Side-chain changes in an antibody Fv against a bacterial ABM domain-containing protein

The target was a bacterial ABM domain-containing protein, with this sequence: MTKKLSIVRFKPKPEHFDEFIEAIKERNNGDTAMTEFKLMKTATEVVVIGVRDPSVFDESVQSGVEWLDQHRHMLQEYDPINRHTIPITGDLVE

The starting Fv, with its heavy chain (HC) and light chain (LC) each numbered sequentially, was: VH: QVQLVQSGAEVKKPGASVKVSCKASGYTGTNRNISWVRQAPGQGLEWMGVIFGGGNTRYAQKLQGRVTMTTDTSTSTAYMELRSLRSDDTAVYYCARLLETKFDVWGQGTTVTVSS VL: DIQMTQSPSSLSASVGDRVTITCRASEDIESDVSWYQQKPGKAPKLLIYAASILETGVPSRFSGSGSGTDFTLTISSLQPEDFATYYCQQSDYHPTFGQGTKLEIK

All structures and outcomes here were computed with a predictive model rather than measured, and real binding may differ.

With HC Asn31→Thr, in CDR-H1, the first variant likely ranked alongside the starting design as a binder. Asn31 had rested against Glu66 on a target helix, whereas the shorter, branched threonine made no steady contact with the target. Giving up that contact had no apparent cost, which suggests that it contributed little. The starting design remained the template, the best design so far and the one on which the next change was made.

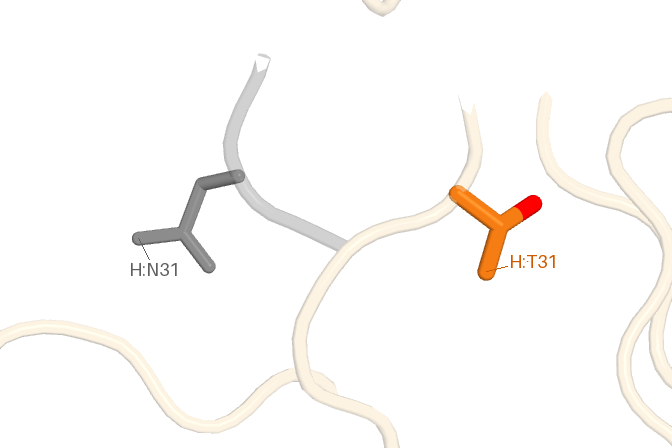
HC Asn31→Thr, with the old binder laid onto the new pose and no target residue near enough to draw; close-ups show the old side chain in gray, the new one in orange and target residues in blue. Here and below, any dashes link polar atoms that lie close in one sampled model; the text follows the consensus of the predictions, so the two can differ.

In the presence of HC Arg32→His, one position along the same loop, predicted binding to the target appeared diminished. Arg32 had formed a salt bridge with target Glu66 and a backbone hydrogen bond to the same residue. Histidine kept no lasting contact, and neighboring HC Asn31 also came away from Glu66. Being shorter and mostly uncharged at neutral pH, histidine was probably a poor substitute for arginine opposite a carboxylate. Arg32 was retained.

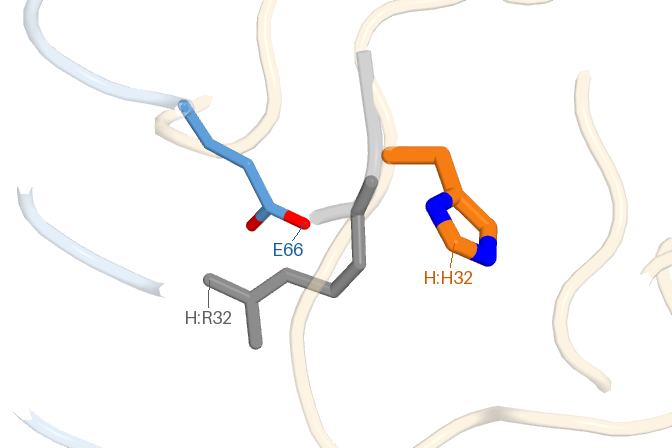
HC Arg32→His beside target Glu66.

HC Phe52→Gly, in CDR-H2, left the modelled hold on the target looser than the template's. The phenyl ring had lain against target Gln70, while glycine, with no side chain, only grazed Glu66 and Gln70. The whole pose shifted. HC Arg32 gained a salt bridge to target Glu59 and packing against Gln62 and Glu66, but HC Asn31 left Glu66, and hydrogen bonds were lost from HC Thr101 to target Arg83 and from LC Glu30 to the backbone of target Glu77. The ring may therefore have helped to seat the entire Fv, and the change was dropped.

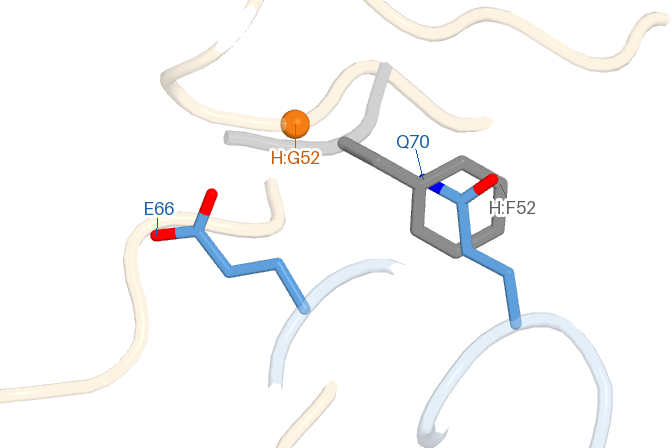
HC Phe52→Gly with target Glu66 and Gln70, the old binder laid onto the new pose.

HC Phe52→Asn seemed to diminish predicted affinity severely. The model could no longer place the Fv on the target with confidence, so no new contacts could be read from it. A small polar amide plausibly could not replace the broad nonpolar face that phenylalanine had offered target Gln70, although that does not explain why asparagine fared even worse than glycine. The template kept Phe52.

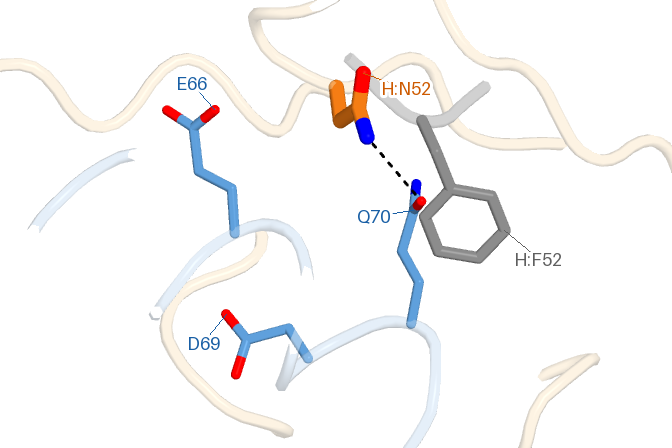
HC Phe52→Asn with target Glu66, Asp69 and Gln70.

With HC Leu99→Tyr, in CDR-H3, the binder likely ranked above the template. Leucine had only brushed target Val65 and Asp69, whereas tyrosine lay along the helix against Gln62, Val65 and Glu66. Nearby, HC Leu98 settled against Asp69, and HC Thr101 gained a backbone hydrogen bond to it. In exchange, HC Asn31 lost its packing on Glu66, HC Arg32 its backbone hydrogen bond to Glu66, and Thr101 its hydrogen bond to target Arg83.

The benefit probably came from reach and from a closer fit of the loop. An aromatic ring can cover both a valine and the methylene groups of glutamine and glutamate, so even a largely polar helix offers a surface to pack against. This variant became the template.

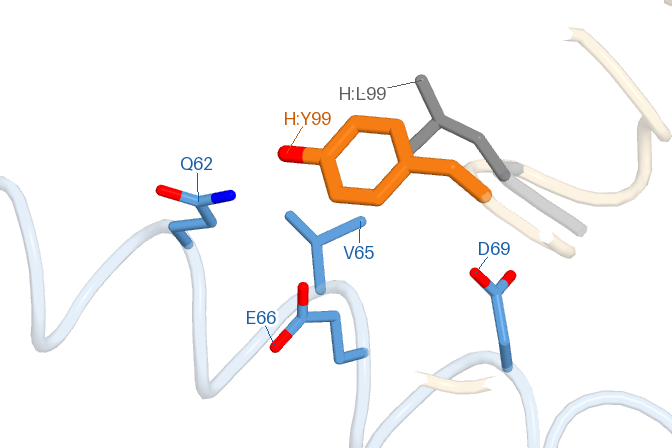
HC Leu99→Tyr with target Gln62, Val65, Glu66 and Asp69.

In the presence of HC Tyr99→Ala, modelled binding appeared weaker than that of the new template. The packing along target Gln62, Val65 and Glu66 vanished, and alanine made only a glancing contact with Asp69. HC Leu98 and Thr101 also lost the contacts with Asp69 that had arrived with tyrosine. Other residues found partners: HC Asn31 hydrogen-bonded to Asp69, HC Arg32 recovered its backbone hydrogen bond to Glu66, and HC Glu100 leaned on target Arg72. These evidently did not make up for the missing ring, so Tyr99 stayed.

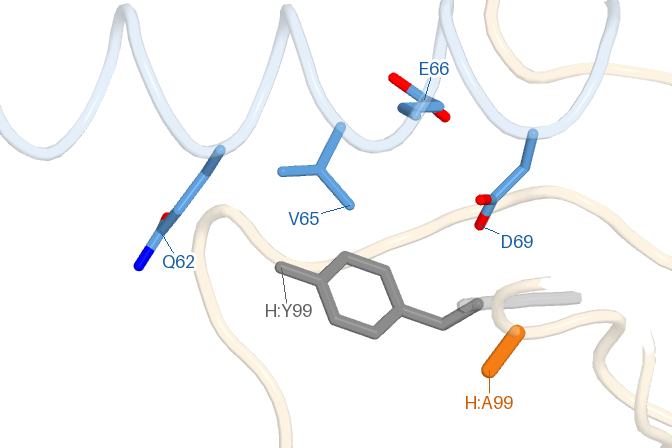
HC Tyr99→Ala with target Gln62, Val65, Glu66 and Asp69.

HC Leu98→His, also in CDR-H3, loosened the predicted grip on the target relative to the template. Leucine had packed against target Asp69, which histidine scarcely reached. HC Thr101 regained its hydrogen bond to target Arg83, but that was not enough. The flat, polar imidazole may have fitted this space less well than a branched aliphatic side chain, and the change was not carried forward.

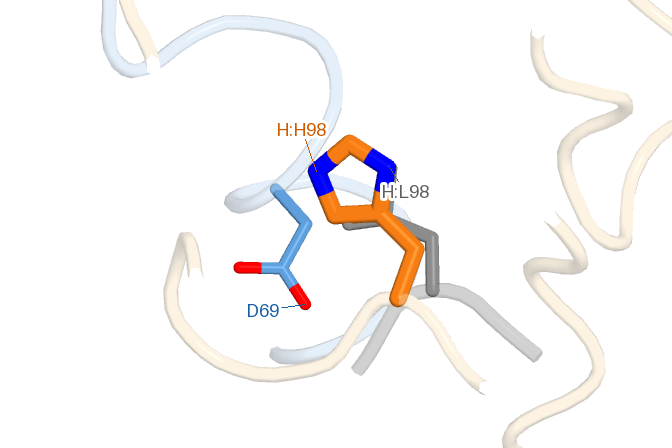
HC Leu98→His beside target Asp69.

HC Tyr99→Ile seemed to lower the computed affinity. Isoleucine still packed against target Val65, a natural hydrophobic partner, but did not extend to Gln62 or Glu66, and HC Leu98 lost its packing on Asp69. Together with the original leucine and the alanine variant, this suggested that nonpolar character alone was insufficient and that the side chain needed to be long enough to span more of the helix. The template was unchanged.

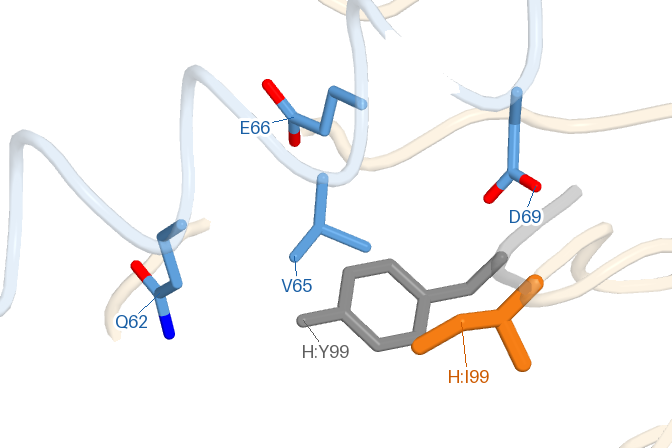
HC Tyr99→Ile with target Gln62, Val65, Glu66 and Asp69.

With HC Leu98→Arg, the binder likely ranked below the template. An arginine near target Asp69 could in principle form a salt bridge, but none appeared, and leucine's packing gave way to a marginal contact. As with histidine, HC Thr101 recovered its hydrogen bond to target Arg83 without rescuing the variant. Both results suggested that shape mattered more than polarity here, since opposite charges pair well only when the geometry lets them meet. Leu98 was kept.

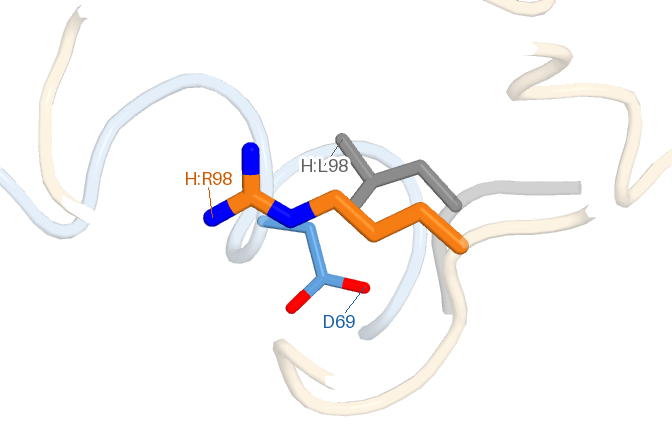
HC Leu98→Arg beside target Asp69.

In the presence of HC Thr101→Glu, further along CDR-H3, predicted binding appeared enhanced. Threonine had made a backbone hydrogen bond to target Asp69 and packed against Arg72. Glutamate preserved both and added salt bridges to Arg72, on the helix, and Arg83, in a target loop. LC Asp32 lost its own salt bridge to Arg83, so that arginine in effect changed partners.

The longer, negatively charged side chain probably suited this spot because it could reach both arginines while the backbone kept its existing bond. The variant, carrying HC Tyr99 and Glu101, became the template.

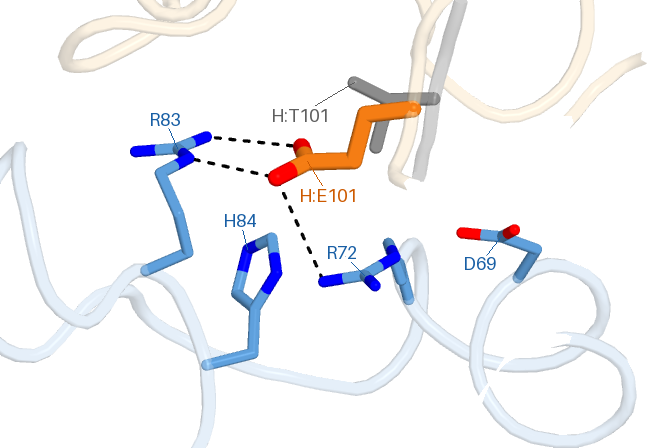
HC Thr101→Glu with target Asp69, Arg72, Arg83 and His84.

HC Glu100→Gln, at the adjacent position, left the expected hold on the target about as it was. Both residues made the same backbone hydrogen bond to target Asp69. A main-chain bond can survive a change of side chain, and removing the charge while keeping the size appeared to matter little. With no clear gain, the template kept Glu100.

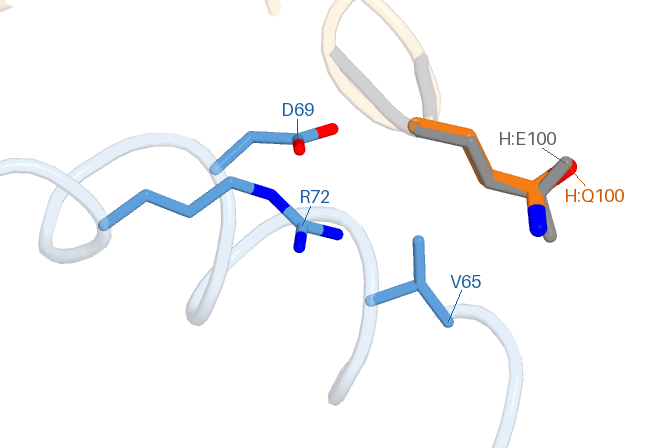
HC Glu100→Gln with target Val65, Asp69 and Arg72.

LC Ile53→Arg, in CDR-L2, seemed to leave predicted affinity intact. Isoleucine had only skimmed target Pro80, while arginine reached the backbone of Ile81 and hydrogen-bonded to it. Elsewhere, HC Asn31 gained a hydrogen bond to target Ser63, HC Glu100 packed against Val65, and LC Asp32 regained its salt bridge to Arg83, but HC Arg32 lost its salt bridge to Glu66. The gains and the loss may have offset each other, and the change was not adopted.

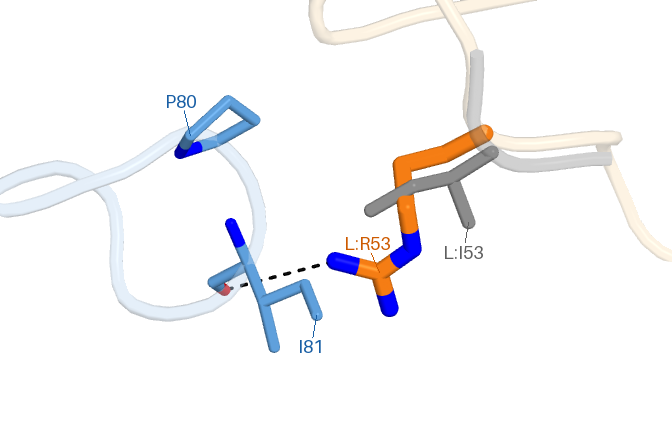
LC Ile53→Arg with target Pro80 and Ile81.

With HC Phe52→Trp, the binder likely fell below the template in rank. Tryptophan kept the packing against target Gln70 and extended it to Asp69, but HC Leu98 lost its own contact with Asp69. The larger indole may have crowded the place where CDR-H3 met the helix. Since glycine and asparagine had also fared worse, the position seemed to call for a ring of about phenylalanine's size, and Phe52 remained.

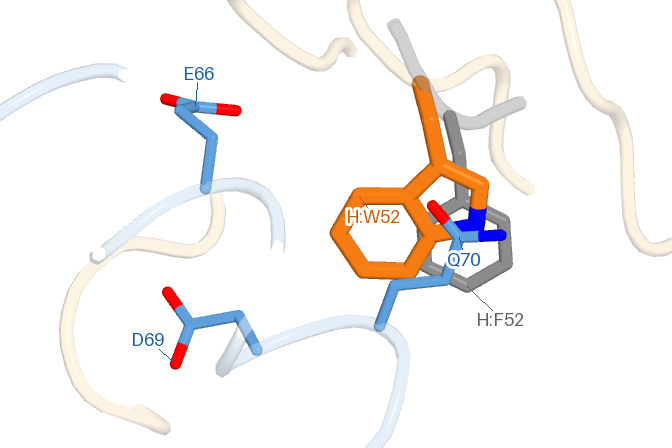
HC Phe52→Trp with target Glu66, Asp69 and Gln70.

In the presence of HC Asn56→Thr, in CDR-H2, computed binding appeared unaffected. Old and new side chains alike made only faint contact with target Gln70. Exchanging one small polar residue for another at the edge of the interface presumably altered little that the target could feel. The template stayed as it was.

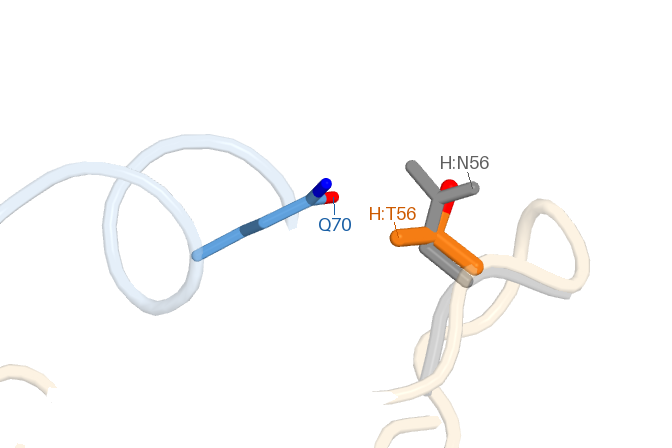
HC Asn56→Thr beside target Gln70.

HC Tyr99→Arg left the modelled grip on the target much the same as the template's. Tyrosine's packing along target Gln62, Val65 and Glu66 was replaced by light contact with Gln62 and Asp69. HC Leu98 came away from Asp69 and HC Glu101 lost its salt bridge to Arg72, while LC Asp92 gained one to target Lys13.

These contacts do not readily explain why arginine held level when alanine and isoleucine, tested on an earlier template, had not. Its length and its positive charge near an acidic stretch of helix may have compensated, as may the new light-chain salt bridge. Tyr99 was retained.

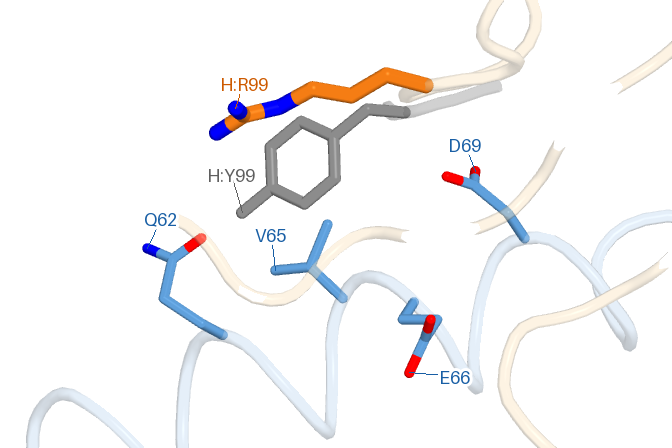
HC Tyr99→Arg with target Gln62, Val65, Glu66 and Asp69.

LC Ile53→Leu seemed to make no real difference to predicted affinity. Leucine, like its isomer, hardly met target Pro80. The salt bridge from LC Asp32 to target Arg83 returned, as it had with arginine at this position, again without a clear benefit. Position 53 thus looked peripheral and tolerant, and the change was set aside.

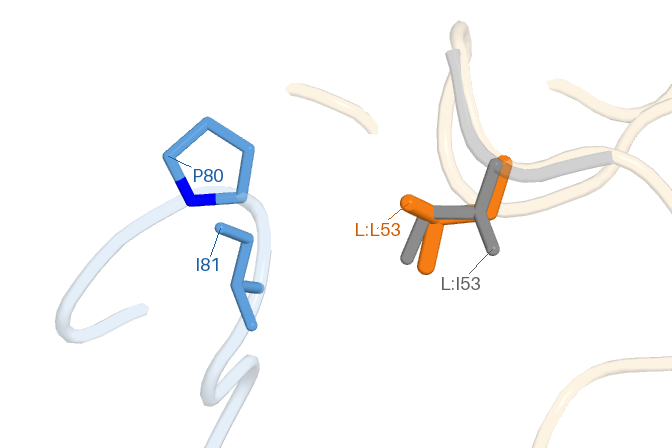
LC Ile53→Leu with target Pro80 and Ile81.

The best design overall combined HC Leu99→Tyr with HC Thr101→Glu. It was predicted to bind better than the starting Fv, with moderate confidence in its modelled interface, and had this sequence: VH: QVQLVQSGAEVKKPGASVKVSCKASGYTGTNRNISWVRQAPGQGLEWMGVIFGGGNTRYAQKLQGRVTMTTDTSTSTAYMELRSLRSDDTAVYYCARLYEEKFDVWGQGTTVTVSS VL: DIQMTQSPSSLSASVGDRVTITCRASEDIESDVSWYQQKPGKAPKLLIYAASILETGVPSRFSGSGSGTDFTLTISSLQPEDFATYYCQQSDYHPTFGQGTKLEIK

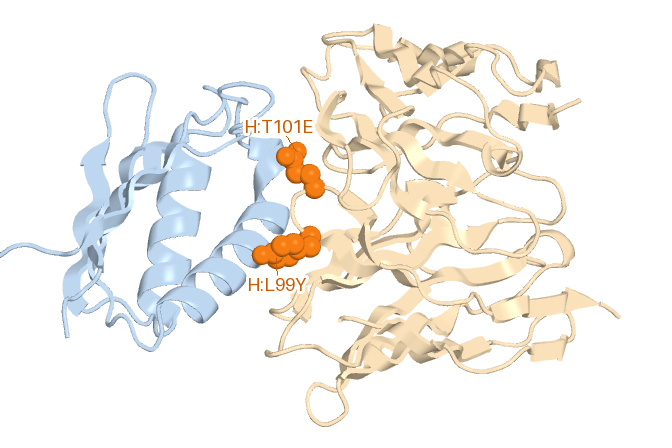
The final complex, with the target in pale blue, the binder in pale orange and the side chains that differ from the start as orange spheres.

Against this target, the predictions favored a CDR-H3 fitted closely to the helical surface from Gln62 to Arg72. Tyrosine at HC 99 covered target Gln62, Val65 and Glu66, and only arginine matched it. Leucine at HC 98 packed against Asp69, the backbone at HC 100 and 101 hydrogen-bonded to that same residue, and an acidic side chain at HC 101 paired with target Arg72 and Arg83. Around this core, the model preferred arginine at HC 32 opposite Glu66 and phenylalanine at HC 52 against Gln70.

Other contacts were present but never varied, so their best side chains remain unknown. HC Asn33 and Arg58 hydrogen-bonded to the backbone of target Glu66 and Gln70, respectively. LC Glu30 and Ser31 engaged target Glu77, despite the like charges of the glutamates, and LC Ser31, Ala50 and Tyr93 rested against Pro80, Arg83 and His73 in turn.

The predictions argued against histidine at HC 32, smaller or bulkier replacements at HC 52 (asparagine above all), histidine or arginine at HC 98, and short aliphatic residues at HC 99. The changes tried at HC 31, 56 and 100 and at LC 53 were tolerated but offered no expected gain.